Side-chain changes in a minibinder against a molybdopterin oxidoreductase

The starting design was a helical minibinder of 73 residues, modelled against the strands and loops of a molybdopterin oxidoreductase from the Terrabacteria group, or possibly one domain of that protein. All structures and binding effects described here were computed rather than measured, and may be mistaken.

Target sequence: MGEGTPVLLQTIVEFEGKGFFNPQMLDLRYVVPANRTTGMLYFRAGSTISSLVNVSILRNGQVLRYFPVAADSAIHVSLAIVEEHPAGTVLDVCVAGEGSGLLILDLGYLEV

Starting binder sequence: SEEEKEKFVEAYLKLQVKVQAFINNSKNPKLVRRAAKLKDAAHQIMLKMANLTEKDMEEIQKIMDEEEEILNQ

Structure prediction before any mutation:
Amino acid sequence: MGEGTPVLLQTIVEFEGKGFFNPQMLDLRYVVPANRTTGMLYFRAGSTISSLVNVSILRNGQVLRYFPVAADSAIHVSLAIVEEHPAGTVLDVCVAGEGSGLLILDLGYLEV
Amino acid sequence: SEEEKEKFVEAYLKLQVKVQAFINNSKNPKLVRRAAKLKDAAHQIMLKMANLTEKDMEEIQKIMDEEEEILNQ
Repeated sequence: MGEGTPVLLQTIVEFEGKGFFNPQMLDLRYVVPANRTTGMLYFRAGSTISSLVNVSILRNGQVLRYFPVAADSAIHVSLAIVEEHPAGTVLDVCVAGEGSGLLILDLGYLEV
Repeated sequence: SEEEKEKFVEAYLKLQVKVQAFINNSKNPKLVRRAAKLKDAAHQIMLKMANLTEKDMEEIQKIMDEEEEILNQ
């Protein structure tokens, strides 16, 4: 009761930007398992891209949150488990921006 | 124009990076709470992205001005 299973999704992406209005879907999909509820614990990113990129989290195809990442920087955003996602929810990640380079993503989820 | 709108979006995003850093590092809970509310309010409008109207951008600009005031404290 109250125990959760952490789920960590990590990737390094070679990103070539096509503008802020042309987001590119990453192969980083997470689907909330049957009989589970999931909350996002944190978002971390590191970028070698020389201009700002905008990382978007999509819930069932609709933008849920934006996580802008400054040029040549890293961020950590603690989210606490305020937004709970029921079984079957699809969470996707998109990136948009003008520059090119490497983007390191580290997303933490807690399944209960 | 589309180019002007995209530059507006970029400016908004750059400011939100600074606002988030302020939220993470400030020891003033009243300002942190206000900054967080402003950030969320602008975010809800910005969900339109390419479909932002001029009225939407004016509203977001007012929020950004308030955020800038906080950051200059």

The binder's first helix lay across a target loop bearing the aromatic residues F20 and F21. Binder residues E2, K5 and V9 rested against F21, E10 against F20, and E6 against both. Further along, binder L13 sat among target F20, L52, N54 and P68, while K14 touched L52 and V17 touched P68. From the second helix, H43, M46 and L47 met the target strand running from V63 to Y66. In the binder loop that followed, M49 and A50 returned to target F21. Each variant was made from the running best, initially this design, and compared with it.

Changing M to F at position 49 moved predicted binding downward. The methionine had lain against target F21 and Y66, and with phenylalanine the binder could not be placed reliably. A rigid ring may fit between those aromatic side chains less readily than a flexible chain does. The starting design was retained.

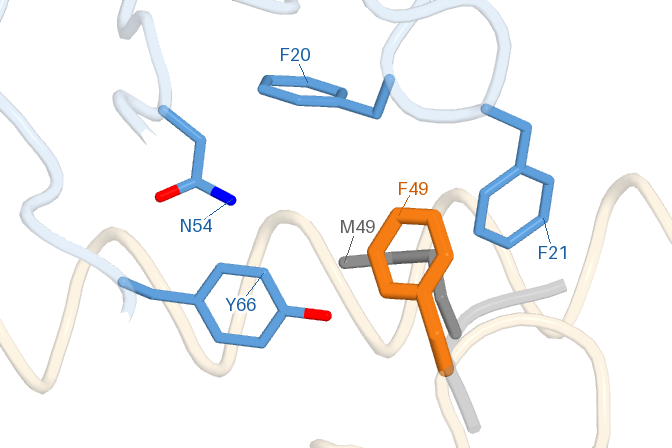
M to F at binder position 49, with the old side chain in gray, the new one in orange, and target F20, F21, N54 and Y66 in blue. Here and below, any dashes link polar atoms that lie close in one sampled model; the discussion ignores those that don't recur across predictions.

N to Q at position 24, when compared with the running best, produced far tighter predicted binding. The asparagine, on the first helix, had only grazed target H76, whereas glutamine formed a hydrogen bond to the backbone of that strand residue. Both side chains end in an amide, so the extra methylene probably supplied the necessary reach. This variant became the running best.

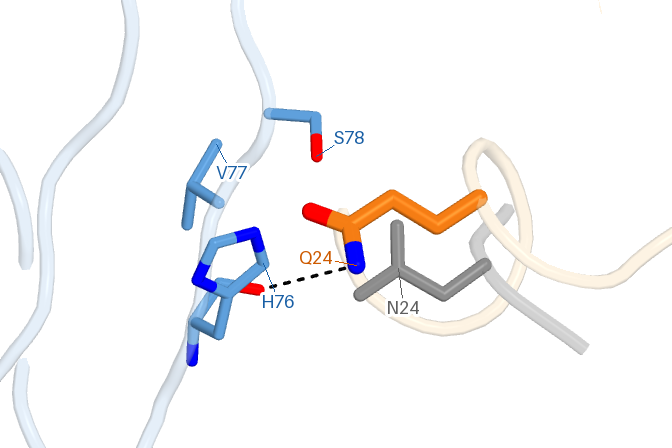
N to Q at binder position 24, with target H76, V77 and S78.

M to F at position 49, repeated with Q24 in place, greatly weakened the computed affinity. Methionine's contacts with target F21 and Y66 again gave way to a complex of uncertain arrangement. The gain at position 24 evidently did not make the ring tolerable in this loop, and M49 stayed.

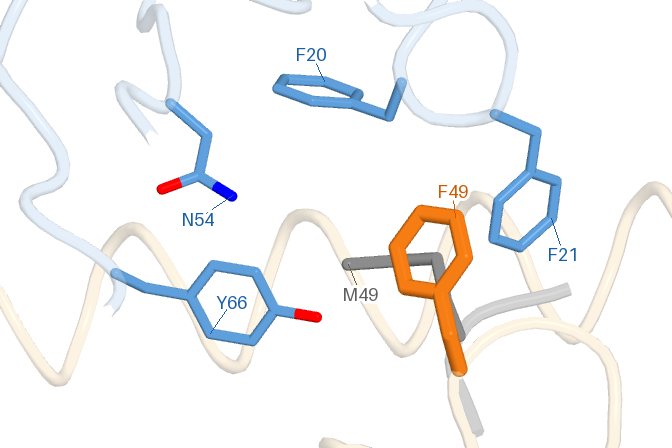
M to F at position 49 of the Q24 binder, with target F20, F21, N54 and Y66.

Set against the running best, K to E at position 5 was predicted to be far weaker. The lysine, early in the first helix, had leaned on target F21, and the variant had no dependable position on the target. Lysine offers an aromatic ring a long aliphatic stem and a positive charge, so a shorter, negative side chain was plausibly a poorer partner. The change was dropped.

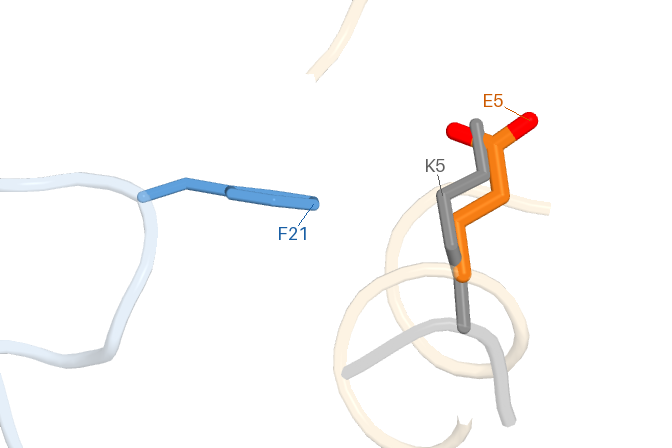
K to E at binder position 5, with target F21.

The variant with Q to E at position 24 was expected to be much the weaker binder. The hydrogen bond to the backbone of target H76 disappeared, leaving only a glancing contact. Glutamate matches glutamine in length but ordinarily cannot donate a hydrogen bond, which suggests that the position needed a donor as well as reach. Q24 was kept.

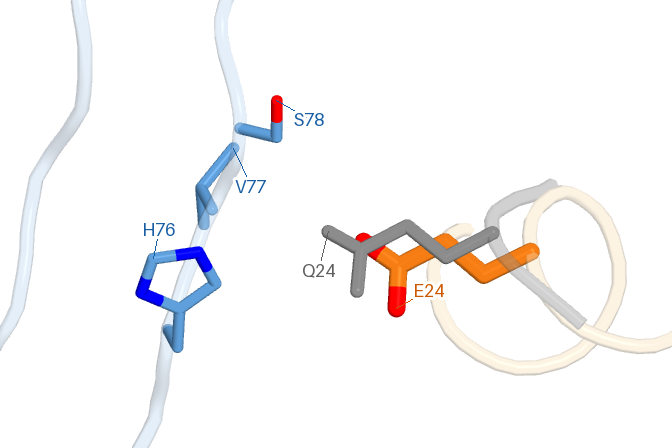
Q to E at binder position 24, with target H76, V77 and S78.

With H to K at position 43, modelled binding was far looser than in the running best. The histidine, on the second helix, had hydrogen-bonded to the backbone of target L64 and lain against R65 and Y66. No trustworthy placement emerged for the variant, but a positive charge beside target R65 would probably be repelled. Lysine was not adopted.

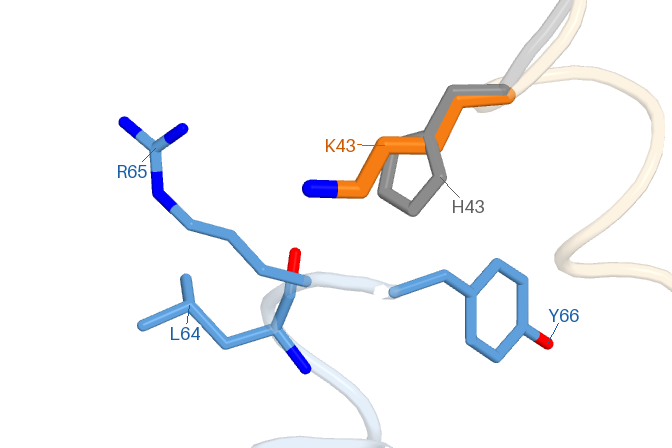
H to K at binder position 43, with the variant overlaid on the earlier design's pose beside target L64, R65 and Y66.

L to N at position 13 sent predicted binding sharply downward. Leucine had occupied the largely nonpolar patch formed by target F20, L52, N54 and P68, and with asparagine the binder's placement became uncertain. A polar amide is costly to bury and offers less hydrophobic surface, so it probably could not reproduce the fit of leucine, which was retained.

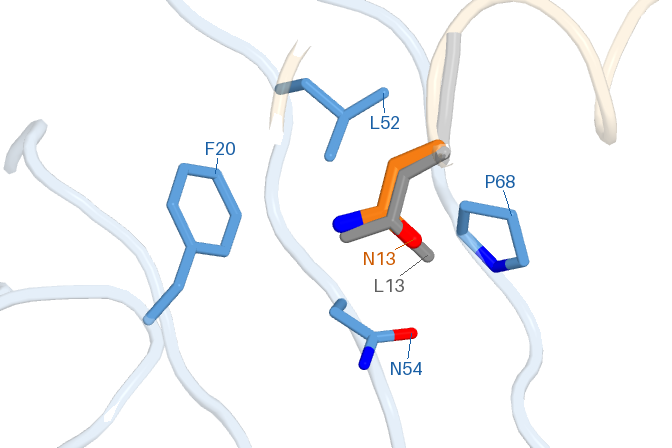
L to N at binder position 13, with the variant overlaid on the earlier design's pose beside target F20, L52, N54 and P68.

Q to Y at position 20 produced computed binding roughly equivalent to that of the running best. In that design the glutamine, on the first helix, rested against target V77, and tyrosine did the same. The larger ring found no additional partner, which may be why it made little difference. The running best stood.

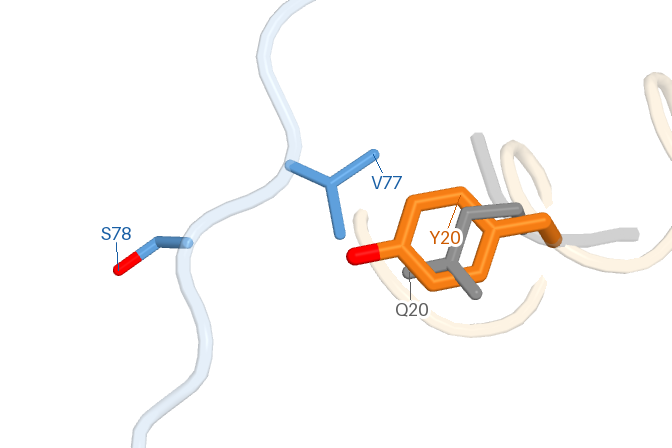
Q to Y at binder position 20, with target V77 and S78.

V to S at position 17 severely weakened the predicted affinity. Valine, a helical turn beyond L13, had sat against the ring of target P68, which serine hardly reached. A small hydroxyl-bearing side chain appeared to be a poor substitute for a branched hydrocarbon on this nonpolar surface, and V17 remained.

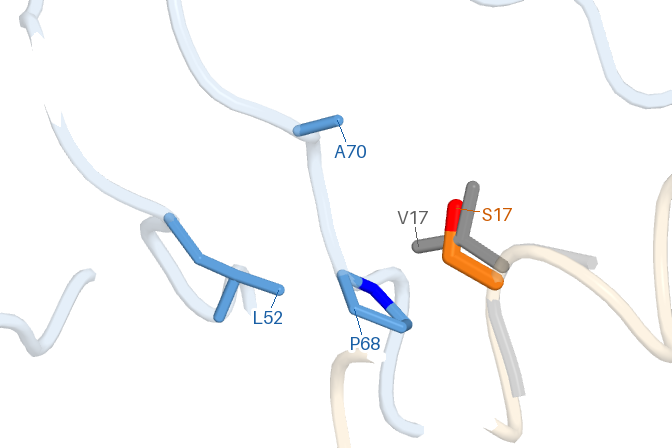
V to S at binder position 17, with target L52, P68 and A70.

Against the running best, A to I at position 50 came out weaker in the prediction. This loop position touched target F21 with either residue, so the contacts did not explain the loss. The bulkier, branched side chain may have been harder for the loop to accommodate. Alanine was kept.

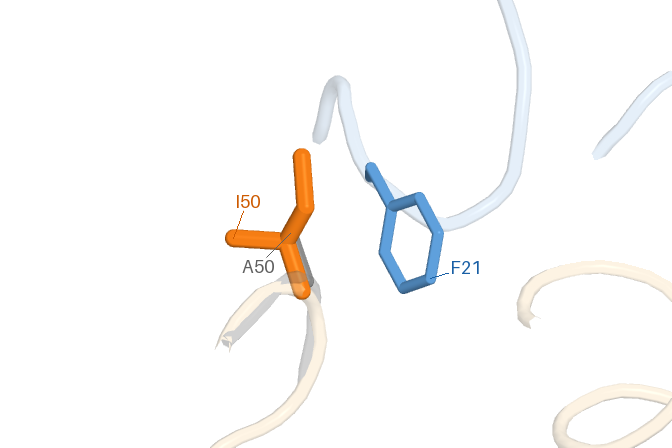
A to I at binder position 50, with target F21.

The variant carrying E to Q at position 10 was predicted to be by far the weaker binder. Both side chains lay against target F20 from the first helix, and no altered contact accounted for the result. Since the two are nearly the same shape, the negative charge may have mattered, perhaps within the binder itself. The change was discarded.

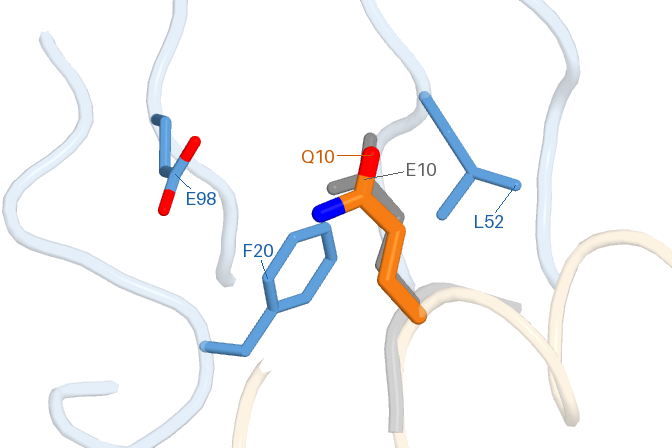
E to Q at binder position 10, with target F20, L52 and E98.

E to R at position 6 left modelled binding much looser than in the running best. The glutamate had contacted target G19, F20 and F21 and hydrogen-bonded to the F20 backbone, although it lay near the like charge of target E98. Arginine offered E98 an opposite charge, yet only brushed that residue and F21, and the hydrogen bond was lost. Close engagement of the loop was apparently worth more than relief from repulsion, and E6 stayed.

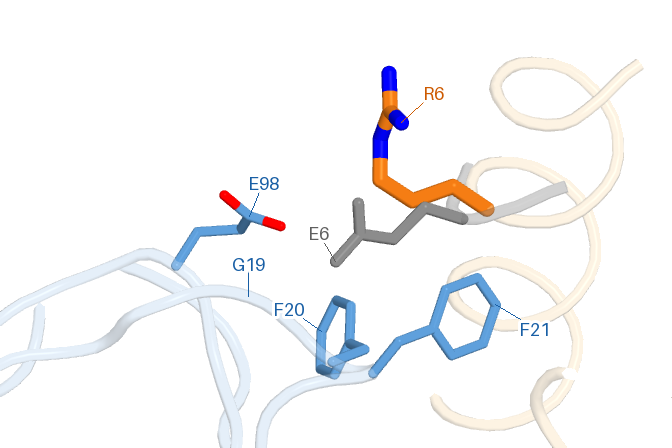
E to R at binder position 6, with target G19, F20, F21 and E98.

For E to M at position 6, the direction of predicted binding was steeply downward. Methionine removed the like-charge pairing and still touched target G19 and F21, but it neither contacted F20 nor bonded to its backbone. Arginine had forfeited the same interactions, pointing to F20 as the likely source of glutamate's value. The running best was unchanged.

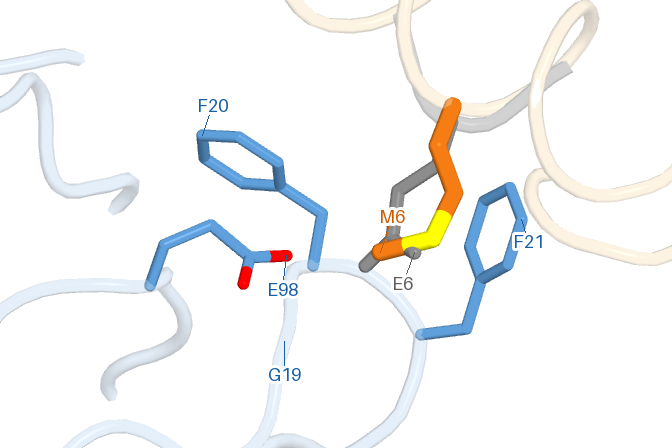
E to M at binder position 6, with target G19, F20, F21 and E98.

L to Y at position 13 produced far looser computed binding. Tyrosine kept leucine's contacts with target F20, L52, N54 and P68, reached Y66 and hydrogen-bonded to N54. Nearby, binder V9 gained contact with target F20, and binder Y12 formed a hydrogen bond to target Y66. However, binder Q24 and H43 lost their bonds to the backbones of target H76 and L64, and binder L47 parted from Y66. The large ring seemed to have shifted the binder, gaining local contacts at the expense of more valuable ones elsewhere. Leucine was again retained.

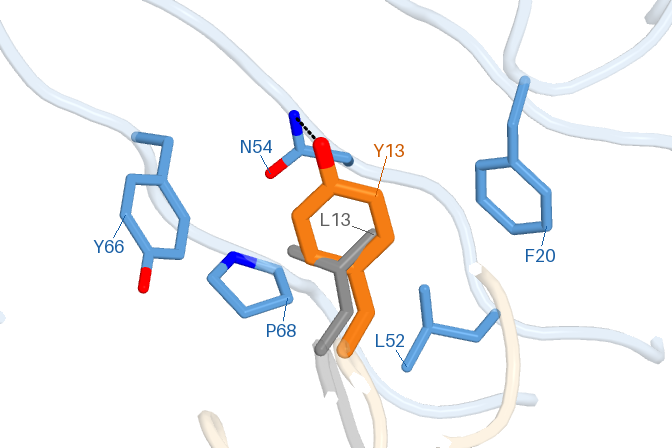
L to Y at binder position 13, with target F20, L52, N54, Y66 and P68.

K to L at position 14 improved the predicted affinity. This first-helix position lay against target L52 both before and after, so the difference was probably in the character of the contact. Leucine presented a wholly nonpolar surface to another leucine, with no charged group to keep solvated. The variant became the running best, carrying L14 and Q24.

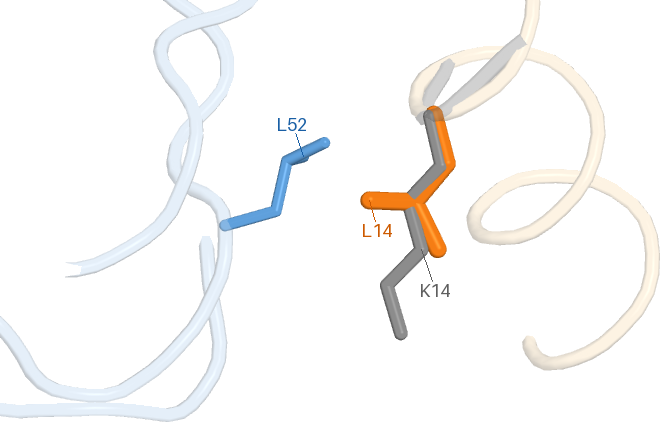
K to L at binder position 14, with target L52.

Relative to that running best, H to E at position 43 was computed to be stronger. Histidine had touched target R65 and Y66 and bonded to the backbone of L64. Glutamate stayed against R65, formed a salt bridge with it, and bonded to the backbone of Y66 instead. Binder M46 also gained a hydrogen bond from its own backbone to target Y66. Together with the lysine result, this suggested that the position rewarded a charge complementary to R65. E43 was carried forward with L14 and Q24.

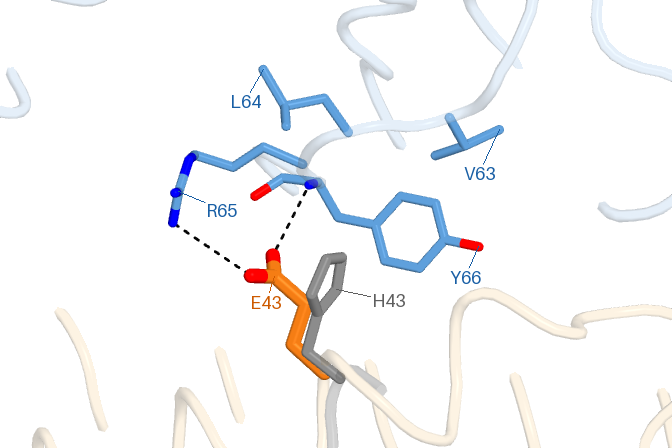
H to E at binder position 43, with target V63, L64, R65 and Y66.

The variant with Q to R at position 20 was expected to bind about as well as the running best. Contact with target V77 was exchanged for a hydrogen bond to the backbone of target P68, and binder E43 came to rest against target Y66. As with tyrosine, the position seemed tolerant, with gains and losses perhaps cancelling. Q20 was retained.

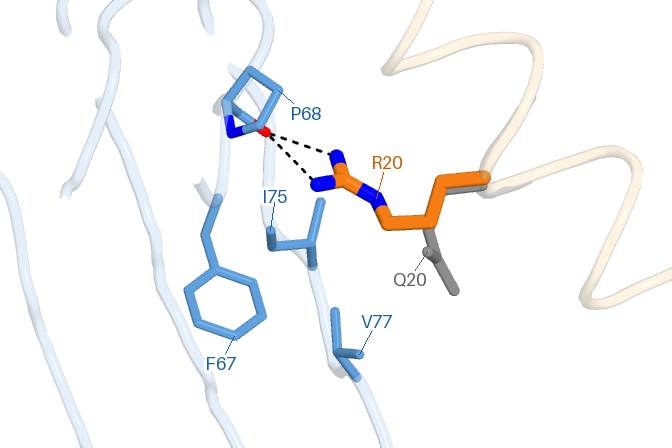
Q to R at binder position 20, with target F67, P68, I75 and V77.

With Q to W at position 24, predicted binding was far looser. Tryptophan lay against target H76 and V77 but lacked glutamine's bond to the H76 backbone. Binder Q20 also lost contact with V77, while binder E43 gained contact with target Y66. Added bulk apparently could not replace a well-placed hydrogen bond, which asparagine and glutamate had also failed to make. The change was not kept.

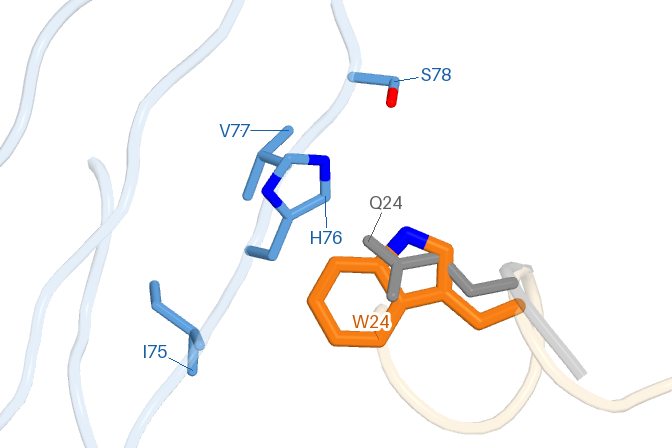
Q to W at binder position 24, with target I75, H76, V77 and S78.

The best design overall combined K to L at position 14, N to Q at position 24 and H to E at position 43. It was predicted to bind far better than the starting design, and its interface was modelled with confidence.

Final binder sequence: SEEEKEKFVEAYLLLQVKVQAFIQNSKNPKLVRRAAKLKDAAEQIMLKMANLTEKDMEEIQKIMDEEEEILNQ

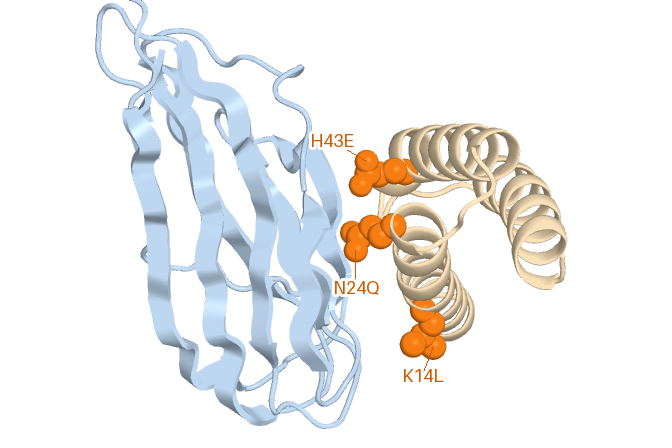
The whole final complex, with the target in pale blue, the binder in pale orange and the side chains that differ from the start as orange spheres.

Against this target, the predictions favored medium-sized aliphatic side chains in the middle of the binder's first helix: L13 among target F20, L52, N54 and P68, L14 against L52, and V17 against P68. Around them they favored polar side chains that reached the target backbone, namely binder E6 at F20, Q24 at H76 and E43 at Y66, with E43 also pairing with target R65. Near the target's aromatic loop, binder K5, E10, M49 and A50 were each preferred to the one alternative tried, whereas position 20 accepted glutamine, tyrosine or arginine about equally.

The predictions disfavored small polar residues at binder positions 13 and 17, bulkier ones at 13, 24, 49 and 50, a positive charge facing target R65, and replacements at 6 or 24 that gave up the backbone hydrogen bond. The favored binder matched the size of its side chains to the target's nonpolar patch while keeping its hydrogen bonds to the surrounding backbone.